The target was the inorganic pyrophosphatase domain-containing protein from Lactobacillus helveticus.

Target sequence: MLEDNVRFWQLLDHLINDSKIVIDRSKGSRHPRFHEIVYPLDYGYLNRTTSSDDEAIDVFIGSNAVKKLTAVIITVDIMKKDSEIKLLLGCSKEEKTALDFCNQTDNMQGILVSRKYK

Starting minibinder sequence: SRVRDMAMILLMFFKPSYRPQPEPPPGSEVYQVSGTTIITRPADAGAEEERREAEEVLQRWLAENGHTEADEN

Every structure and binding outcome here was computed by a model, and none was measured in the lab.

## Round 1: Leu11 and Lys15

We began with p.Leu11Thr and p.Lys15Gln. Leu11, in the binder's first helix, had no consistent partner, while Lys15, in a loop, formed salt bridges with target Glu55 and Asp58. The model suggested that the pair left affinity lower than before, so the starting design remained the current lead. The variant could not be placed reliably. Losing a positive charge beside acidic residues may have hurt, but neither substitution was tested alone.

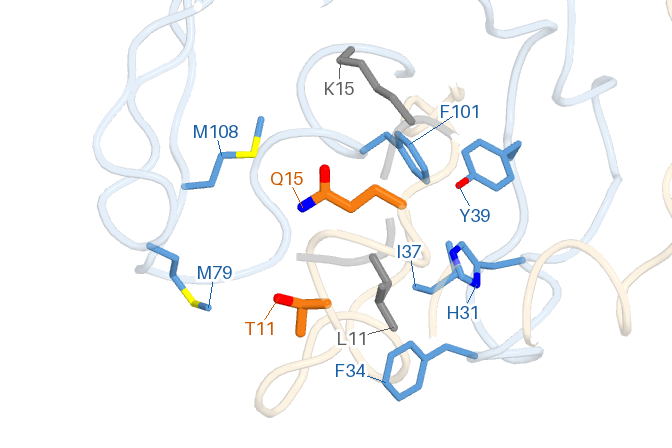
Here p.Leu11Thr and p.Lys15Gln are overlaid on the earlier pose near target His31, Phe34 and Phe101, with old side chains gray, new ones orange and target residues blue. Only one of the repeated predictions is pictured each time, with dashes for its possible hydrogen bonds; the text goes by what most predictions agree on, which may be fewer bonds.

## Round 2: Asp5

Next, p.Asp5Val replaced a first-helix aspartate that had no lasting contact with the target. After this substitution, predicted affinity was lower, and it was dropped. No dependable pose emerged to explain why, though valine's branched side chain generally suits helices poorly.

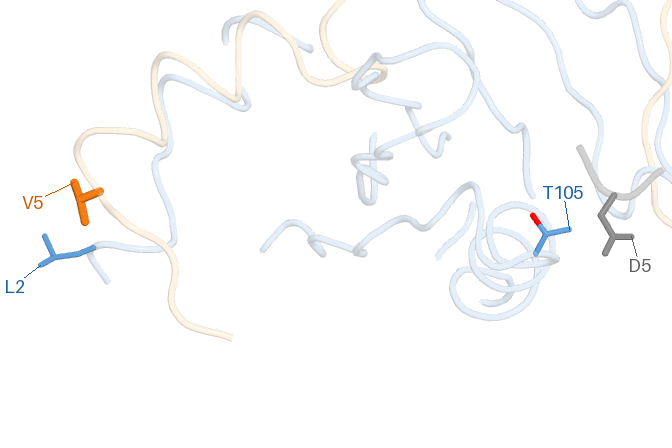
This overlay on the earlier pose shows p.Asp5Val with target Leu2 and Thr105.

## Round 3: Leu11 and Ala54

Then came p.Leu11Ile and p.Ala54Trp, one in each binder helix, where neither original residue steadily touched the target. Introduced together, they were a predicted setback for binding and were set aside. The binder's placement became uncertain. Branching at position 11 or a very bulky ring at 54 could have been responsible.

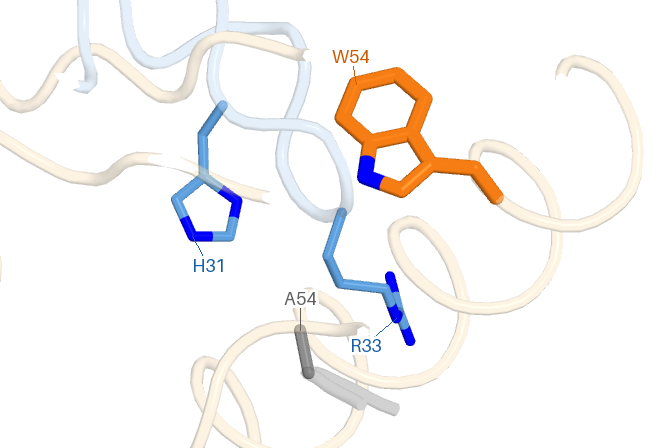
Laid onto the earlier pose, p.Ala54Trp appears beside target His31 and Arg33.

## Round 4: Glu50 and Glu55

The binder's second helix received p.Glu50Gln and p.Glu55Lys. Its Glu50 had formed a salt bridge with target Arg25, and its Glu55 had no regular partner. The model suggested that these left affinity lower, and the current lead stayed. There was no trustworthy pose, but making this helix more positive near a target arginine was a plausible cost.

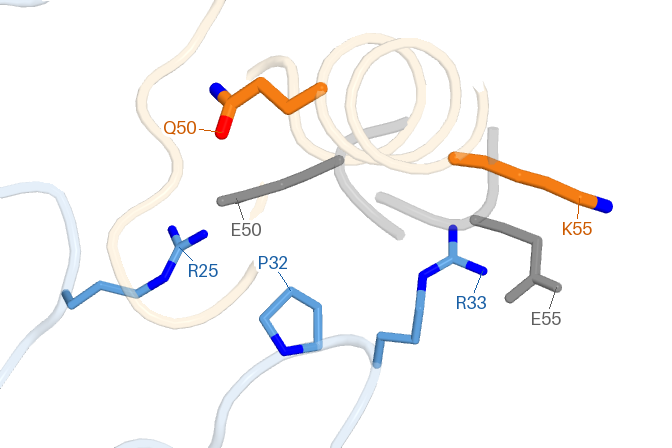
The substitutions p.Glu50Gln and p.Glu55Lys are shown with target Arg25, Pro32 and Arg33.

## Round 5: Phe14 and Ser34

Two binder loops changed with p.Phe14Trp and p.Ser34Trp. Phe14 had made no persistent contact, and Ser34 had only grazed target Val66. After both substitutions, computed affinity was lower, and neither was kept. The model did not settle on a placement, so a lack of room for either tryptophan was only a guess.

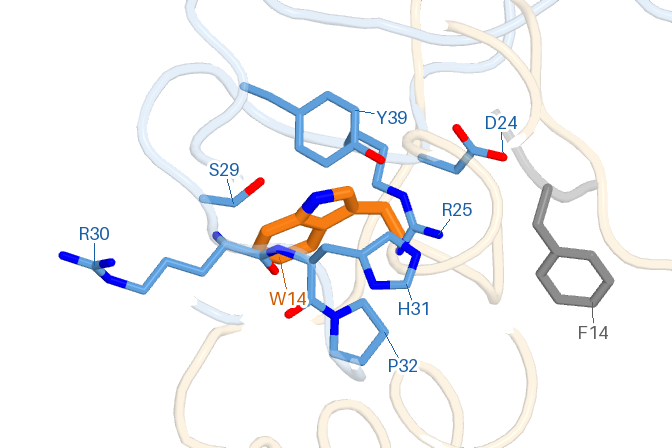
Here p.Phe14Trp is superimposed on the earlier pose near target Arg25, His31 and Tyr39.

## Round 6: Ile38

In the binder's second strand, p.Ile38Gln replaced a side chain that rested against target Ile21 and Ile23. This was a setback for modelled binding, and isoleucine stayed. The new contacts could not be read with confidence, but a polar amide was probably a poor match for that hydrophobic patch.

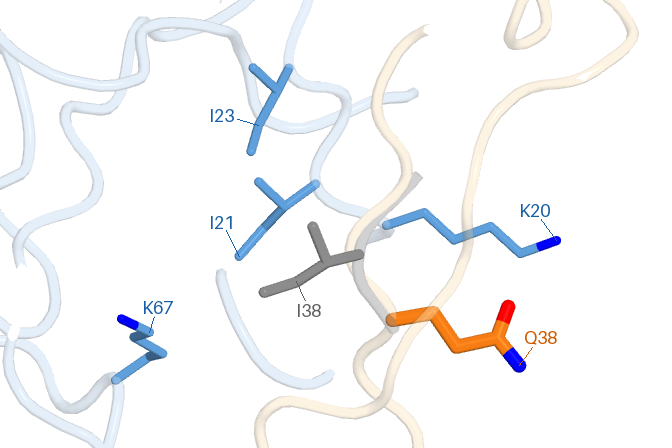
The substitution p.Ile38Gln is drawn with target Lys20, Ile21, Ile23 and Lys67.

## Round 7: Pro20

With p.Pro20Asn, we turned to a binder loop proline that had no stable target contact. The model suggested that it left affinity far higher than before, and this variant became the current lead.

Asn20 only brushed target Asp54 and Glu55. Elsewhere, binder Lys15 gained a hydrogen bond to the backbone of target Ala56, and binder Arg41 shifted its packing from target Asp24 to Val22. So little direct contact suggested that the benefit came from freeing the loop of proline's backbone constraint.

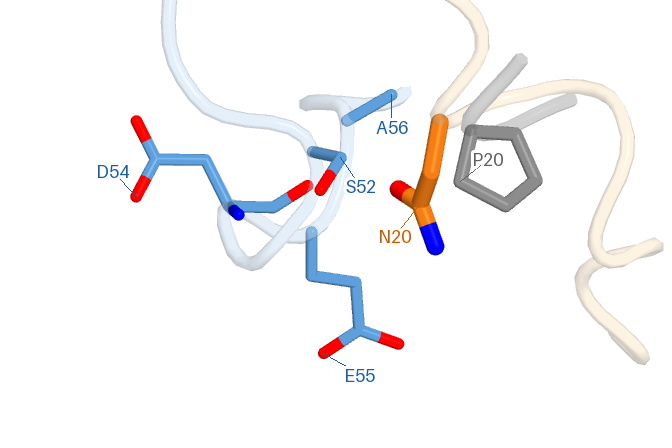
This view shows p.Pro20Asn beside target Ser52, Asp54, Glu55 and Ala56.

## Round 8: Arg19

Next door, p.Arg19Tyr replaced an arginine that lay against target Tyr45 and formed salt bridges with target Asp24 and Asp58. After the substitution, predicted affinity was far lower, so arginine was retained.

Tyrosine still met Tyr45, but the bridges vanished, as did the hydrogen bond from binder Tyr18 to target Asp24. New packing elsewhere apparently could not replace a positive charge between these acids.

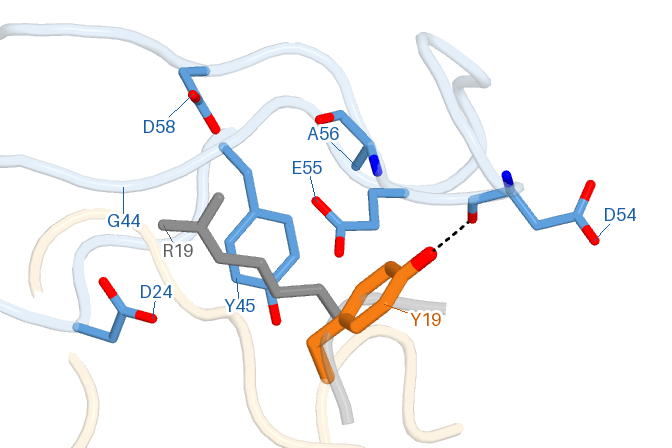
Here p.Arg19Tyr sits among target Asp24, Tyr45 and Asp58.

## Round 9: Ala54

Back in the second helix, p.Ala54Met lengthened a residue that had no steady reach to the target. Introduced into this binder, it was a predicted improvement for binding and joined p.Pro20Asn in the current lead.

Met54 lay against target His31, Pro32 and Arg33, while other contacts came and went. A flexible hydrophobic chain probably filled space against this loop. Tryptophan may have been too bulky in round 3, although its companion substitution clouded that comparison.

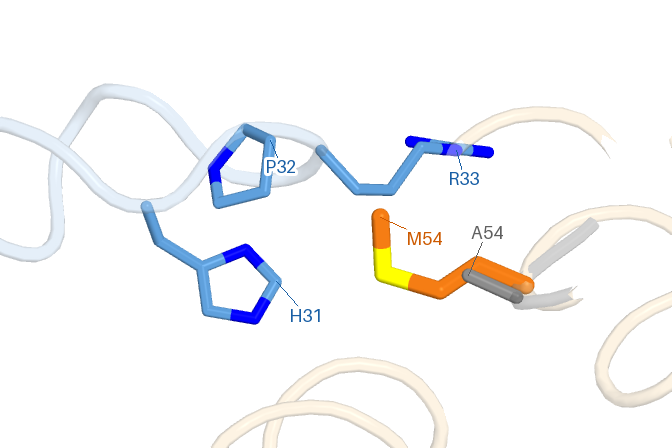
The substitution p.Ala54Met appears with target His31, Pro32 and Arg33.

## Round 10: Arg4 and Asn20

This round combined p.Arg4Lys and p.Asn20Leu. Arg4, in the first helix, had touched target Phe34, bridged to Glu36 and sat near the like-charged Arg33. Binder Asn20 had skimmed the target stretch from Ser52 to Glu55. The model suggested that the pair left affinity about where it was, and it was not adopted. Lys4 kept the salt bridge, perhaps the part that mattered, and Leu20 made only glancing contact.

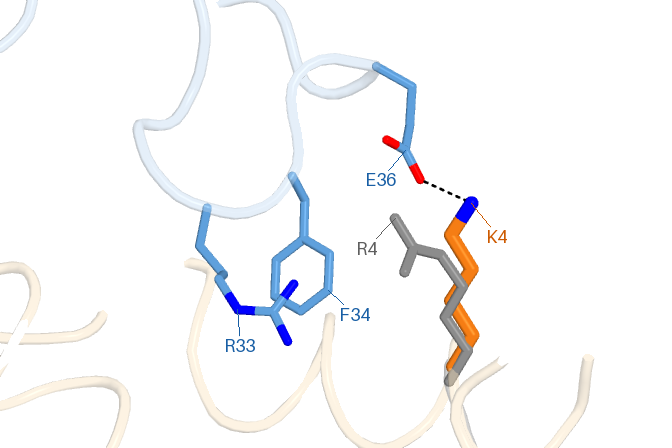
Here p.Arg4Lys is shown with target Arg33, Phe34 and Glu36.

## Round 11: Asn20

Then p.Asn20Leu was tried alone, at that same lightly touching loop position. Afterward, computed affinity was about the same, and asparagine stayed. Leucine skimmed the same target residues, while binder Lys15 lost its bridge to target Glu55. That such different side chains served equally supported the idea that removing proline had been what counted.

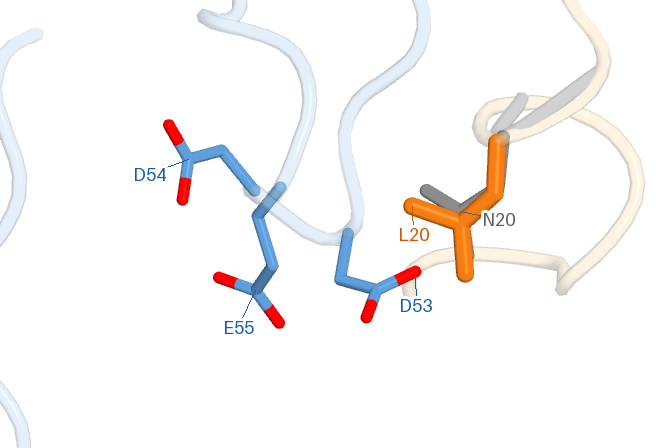
This close-up shows p.Asn20Leu with target Asp53, Asp54 and Glu55.

## Round 12: Met6

In the first helix, p.Met6Lys replaced a methionine that leaned on target Met79. It was a roughly neutral change for predicted binding and was not carried forward. Lys6 kept that contact, presumably because the hydrocarbon part of lysine could stand in for methionine.

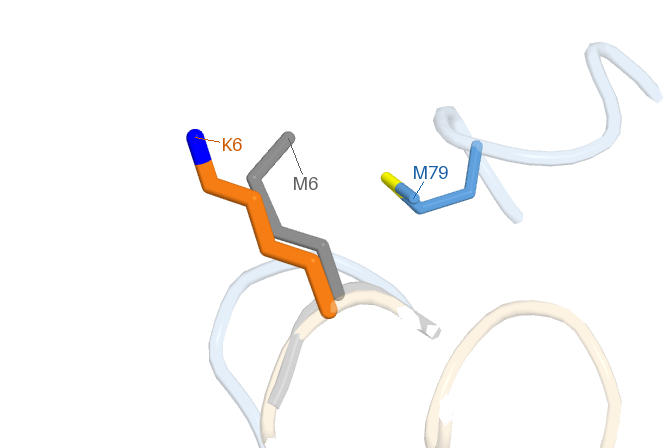
The substitution p.Met6Lys is drawn beside target Met79.

## Round 13: Phe13 and Arg41

Next were two loop substitutions, p.Phe13Glu and p.Arg41Ile. Phe13 had nestled among target Tyr43, Lys86, Phe101, Cys102 and Met108. Arg41 had touched target Val22, Asp24 and Tyr45, with a backbone hydrogen bond to Ile23. The model suggested that the pair left affinity far lower, and the current lead stood.

Glu13 bridged to target Lys86 and still touched Met108, but lost the aromatic contacts and sat near the negative Asp58 and Glu84. Binder Ile41 kept its predecessor's partners except Tyr45. An acid in a largely hydrophobic pocket with acidic neighbours looked the likelier cause, though it was not isolated.

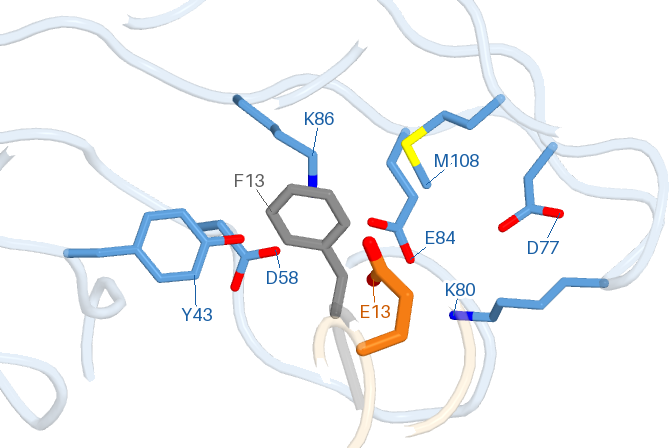
Here p.Phe13Glu is surrounded by target Tyr43, Asp58, Glu84, Lys86 and Met108.

## Round 14: Glu50

With p.Glu50Asp, the second-helix acid that paired with target Arg25 became shorter. After this substitution, expected affinity was lower, so glutamate remained. The salt bridge survived, but binder Arg41 now sat near the like-charged target Arg25, and binder Ala7 lost touch with target Phe34. Holding the bridge with a shorter arm may have shifted the interface.

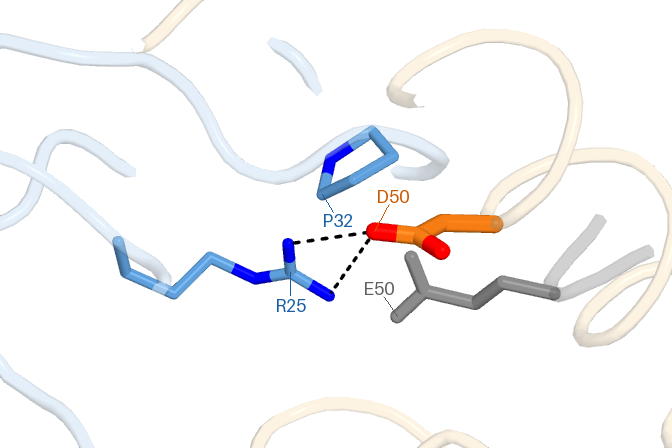
This view shows p.Glu50Asp with target Arg25 and Pro32.

## Round 15: Ile9 and Asn20

We then came to p.Ile9Leu and p.Asn20Lys. Ile9, in the first helix, had contacted target Met79, Thr105 and Asn107, while Asn20 had grazed the target's acidic stretch. Together they were a predicted setback for binding and were left behind.

Leu9 additionally reached target Met108. Lys20 formed a salt bridge with target Glu55, while binder Lys15 lost its own bridge there and its hydrogen bond to target Ala56. These mixed changes did not clearly explain the result.

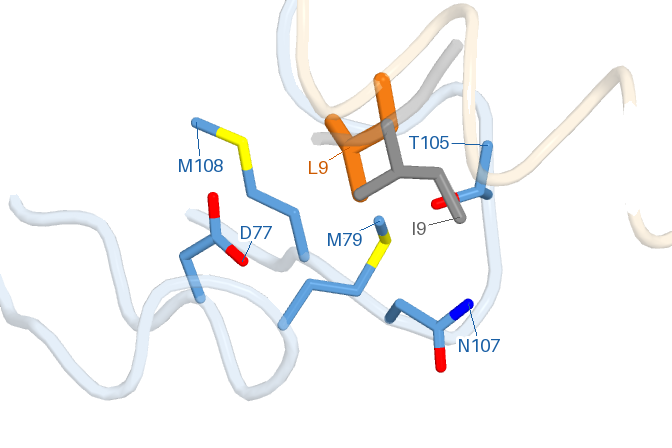
The substitution p.Ile9Leu appears among target Met79, Thr105, Asn107 and Met108.

## Round 16: Met8 and Met12

Here p.Met8Tyr changed the first helix and p.Met12Gln the loop after it. Met8 had rested on target Phe34, Glu36 and Ile37, and Met12 on target Ile37, Phe101 and Gln104. The model suggested that they left affinity lower, and both methionines stayed.

Tyr8 hydrogen-bonded to target Gln104, and Gln12 to the backbone of target Phe101, but each position lost some packing. Polar bonds seemed a poor trade on this mostly hydrophobic surface, though either substitution could have carried the cost.

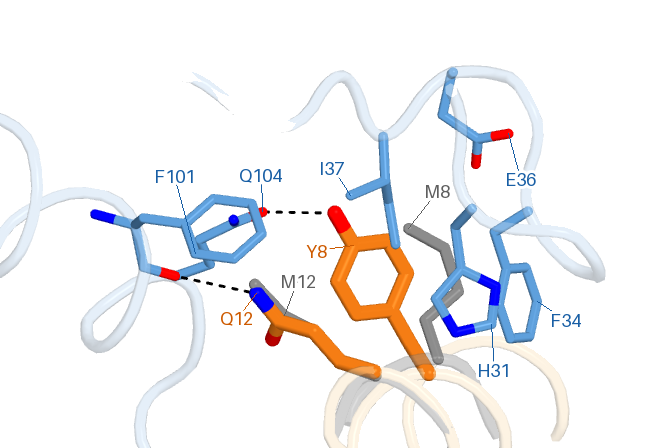
Both p.Met8Tyr and p.Met12Gln are drawn with target Phe34, Ile37, Phe101 and Gln104.

## Round 17: Ile9 and Thr36

This round paired p.Ile9Ala with p.Thr36Leu. Ile9 had met target Met79, Thr105 and Asn107, and Thr36, in the second strand, had touched target Lys67. After these substitutions, predicted affinity was higher, and both entered the current lead.

Ala9 retained target Met79 and Asn107, while Leu36 switched to target Ile16. Binder Met12 gained target Met108, although binder Lys15 lost its bonds to target Glu55 and Ala56. Leucine may have found a better hydrophobic partner, or alanine may have let the helix settle; the credit could not be divided.

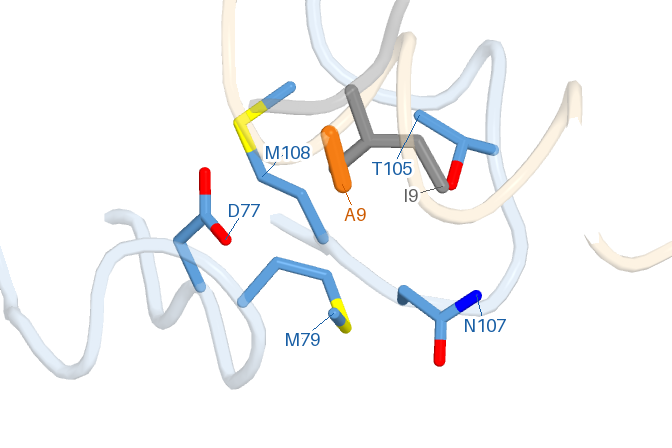
Here p.Ile9Ala is shown with target Met79, Thr105, Asn107 and Met108.

## Round 18: Arg19

With p.Arg19Phe, we returned to the loop arginine that bridged target Asp24 and Asp58 and lay on Tyr45. Introduced into this binder, it was a setback for computed binding and was not kept. Phe19 touched target Tyr45 and Ala56 but formed no salt bridge. As with tyrosine, a ring seemed unable to substitute for the charge.

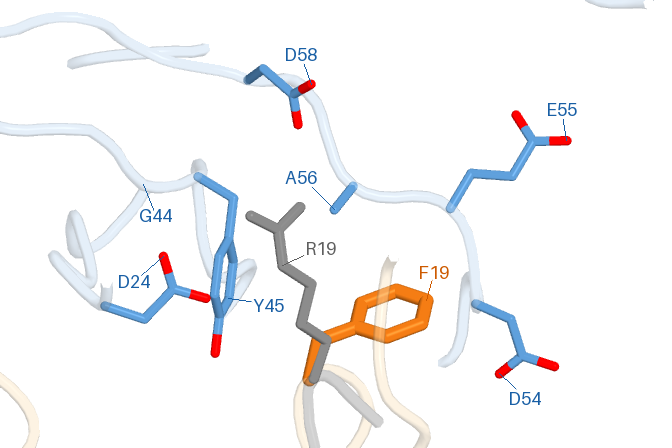
This close-up shows p.Arg19Phe with target Asp24, Tyr45, Ala56 and Asp58.

## The best design and the target's preferences

The best design in the series carried p.Ile9Ala, p.Pro20Asn, p.Thr36Leu and p.Ala54Met. Its predicted binding was far better than the starting design's, and its interface was modelled with confidence.

Final sequence: SRVRDMAMALLMFFKPSYRNQPEPPPGSEVYQVSGLTIITRPADAGAEEERREMEEVLQRWLAENGHTEADEN

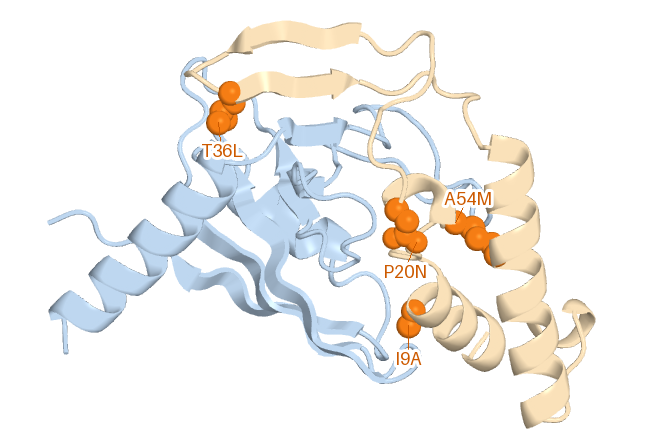
The whole complex shows the target in pale blue and the binder in pale orange, with side chains that differ from the start as orange spheres.

So what did this target want? The predictions favored hydrophobic side chains in and just after the binder's first helix: Met8 and Met12 on the surface formed by target Phe34, Ile37 and Phe101, and Phe13 in the pocket lined by target Tyr43, Phe101 and Met108. They also favored a binder strand hydrogen-bonded to the backbone of target Ile21 and Ile23, with Ile38 covering those side chains and Leu36 reaching target Ile16.

For charge, the predictions favored binder Arg19 between target Asp24 and Asp58, probably Lys15 nearby, and the full reach of Glu50 toward target Arg25. They preferred flexible methionine at binder position 54, and asparagine or leucine over proline at 20. Position 6 tolerated lysine, and position 9 accommodated a small alanine.

The things to avoid, by these predictions, were aromatic replacements for binder Arg19, polar residues at the hydrophobic anchors, and a shorter acid at position 50. Some of that evidence came from paired substitutions, but a new hydrogen bond or salt bridge was repeatedly no guarantee of better predicted binding.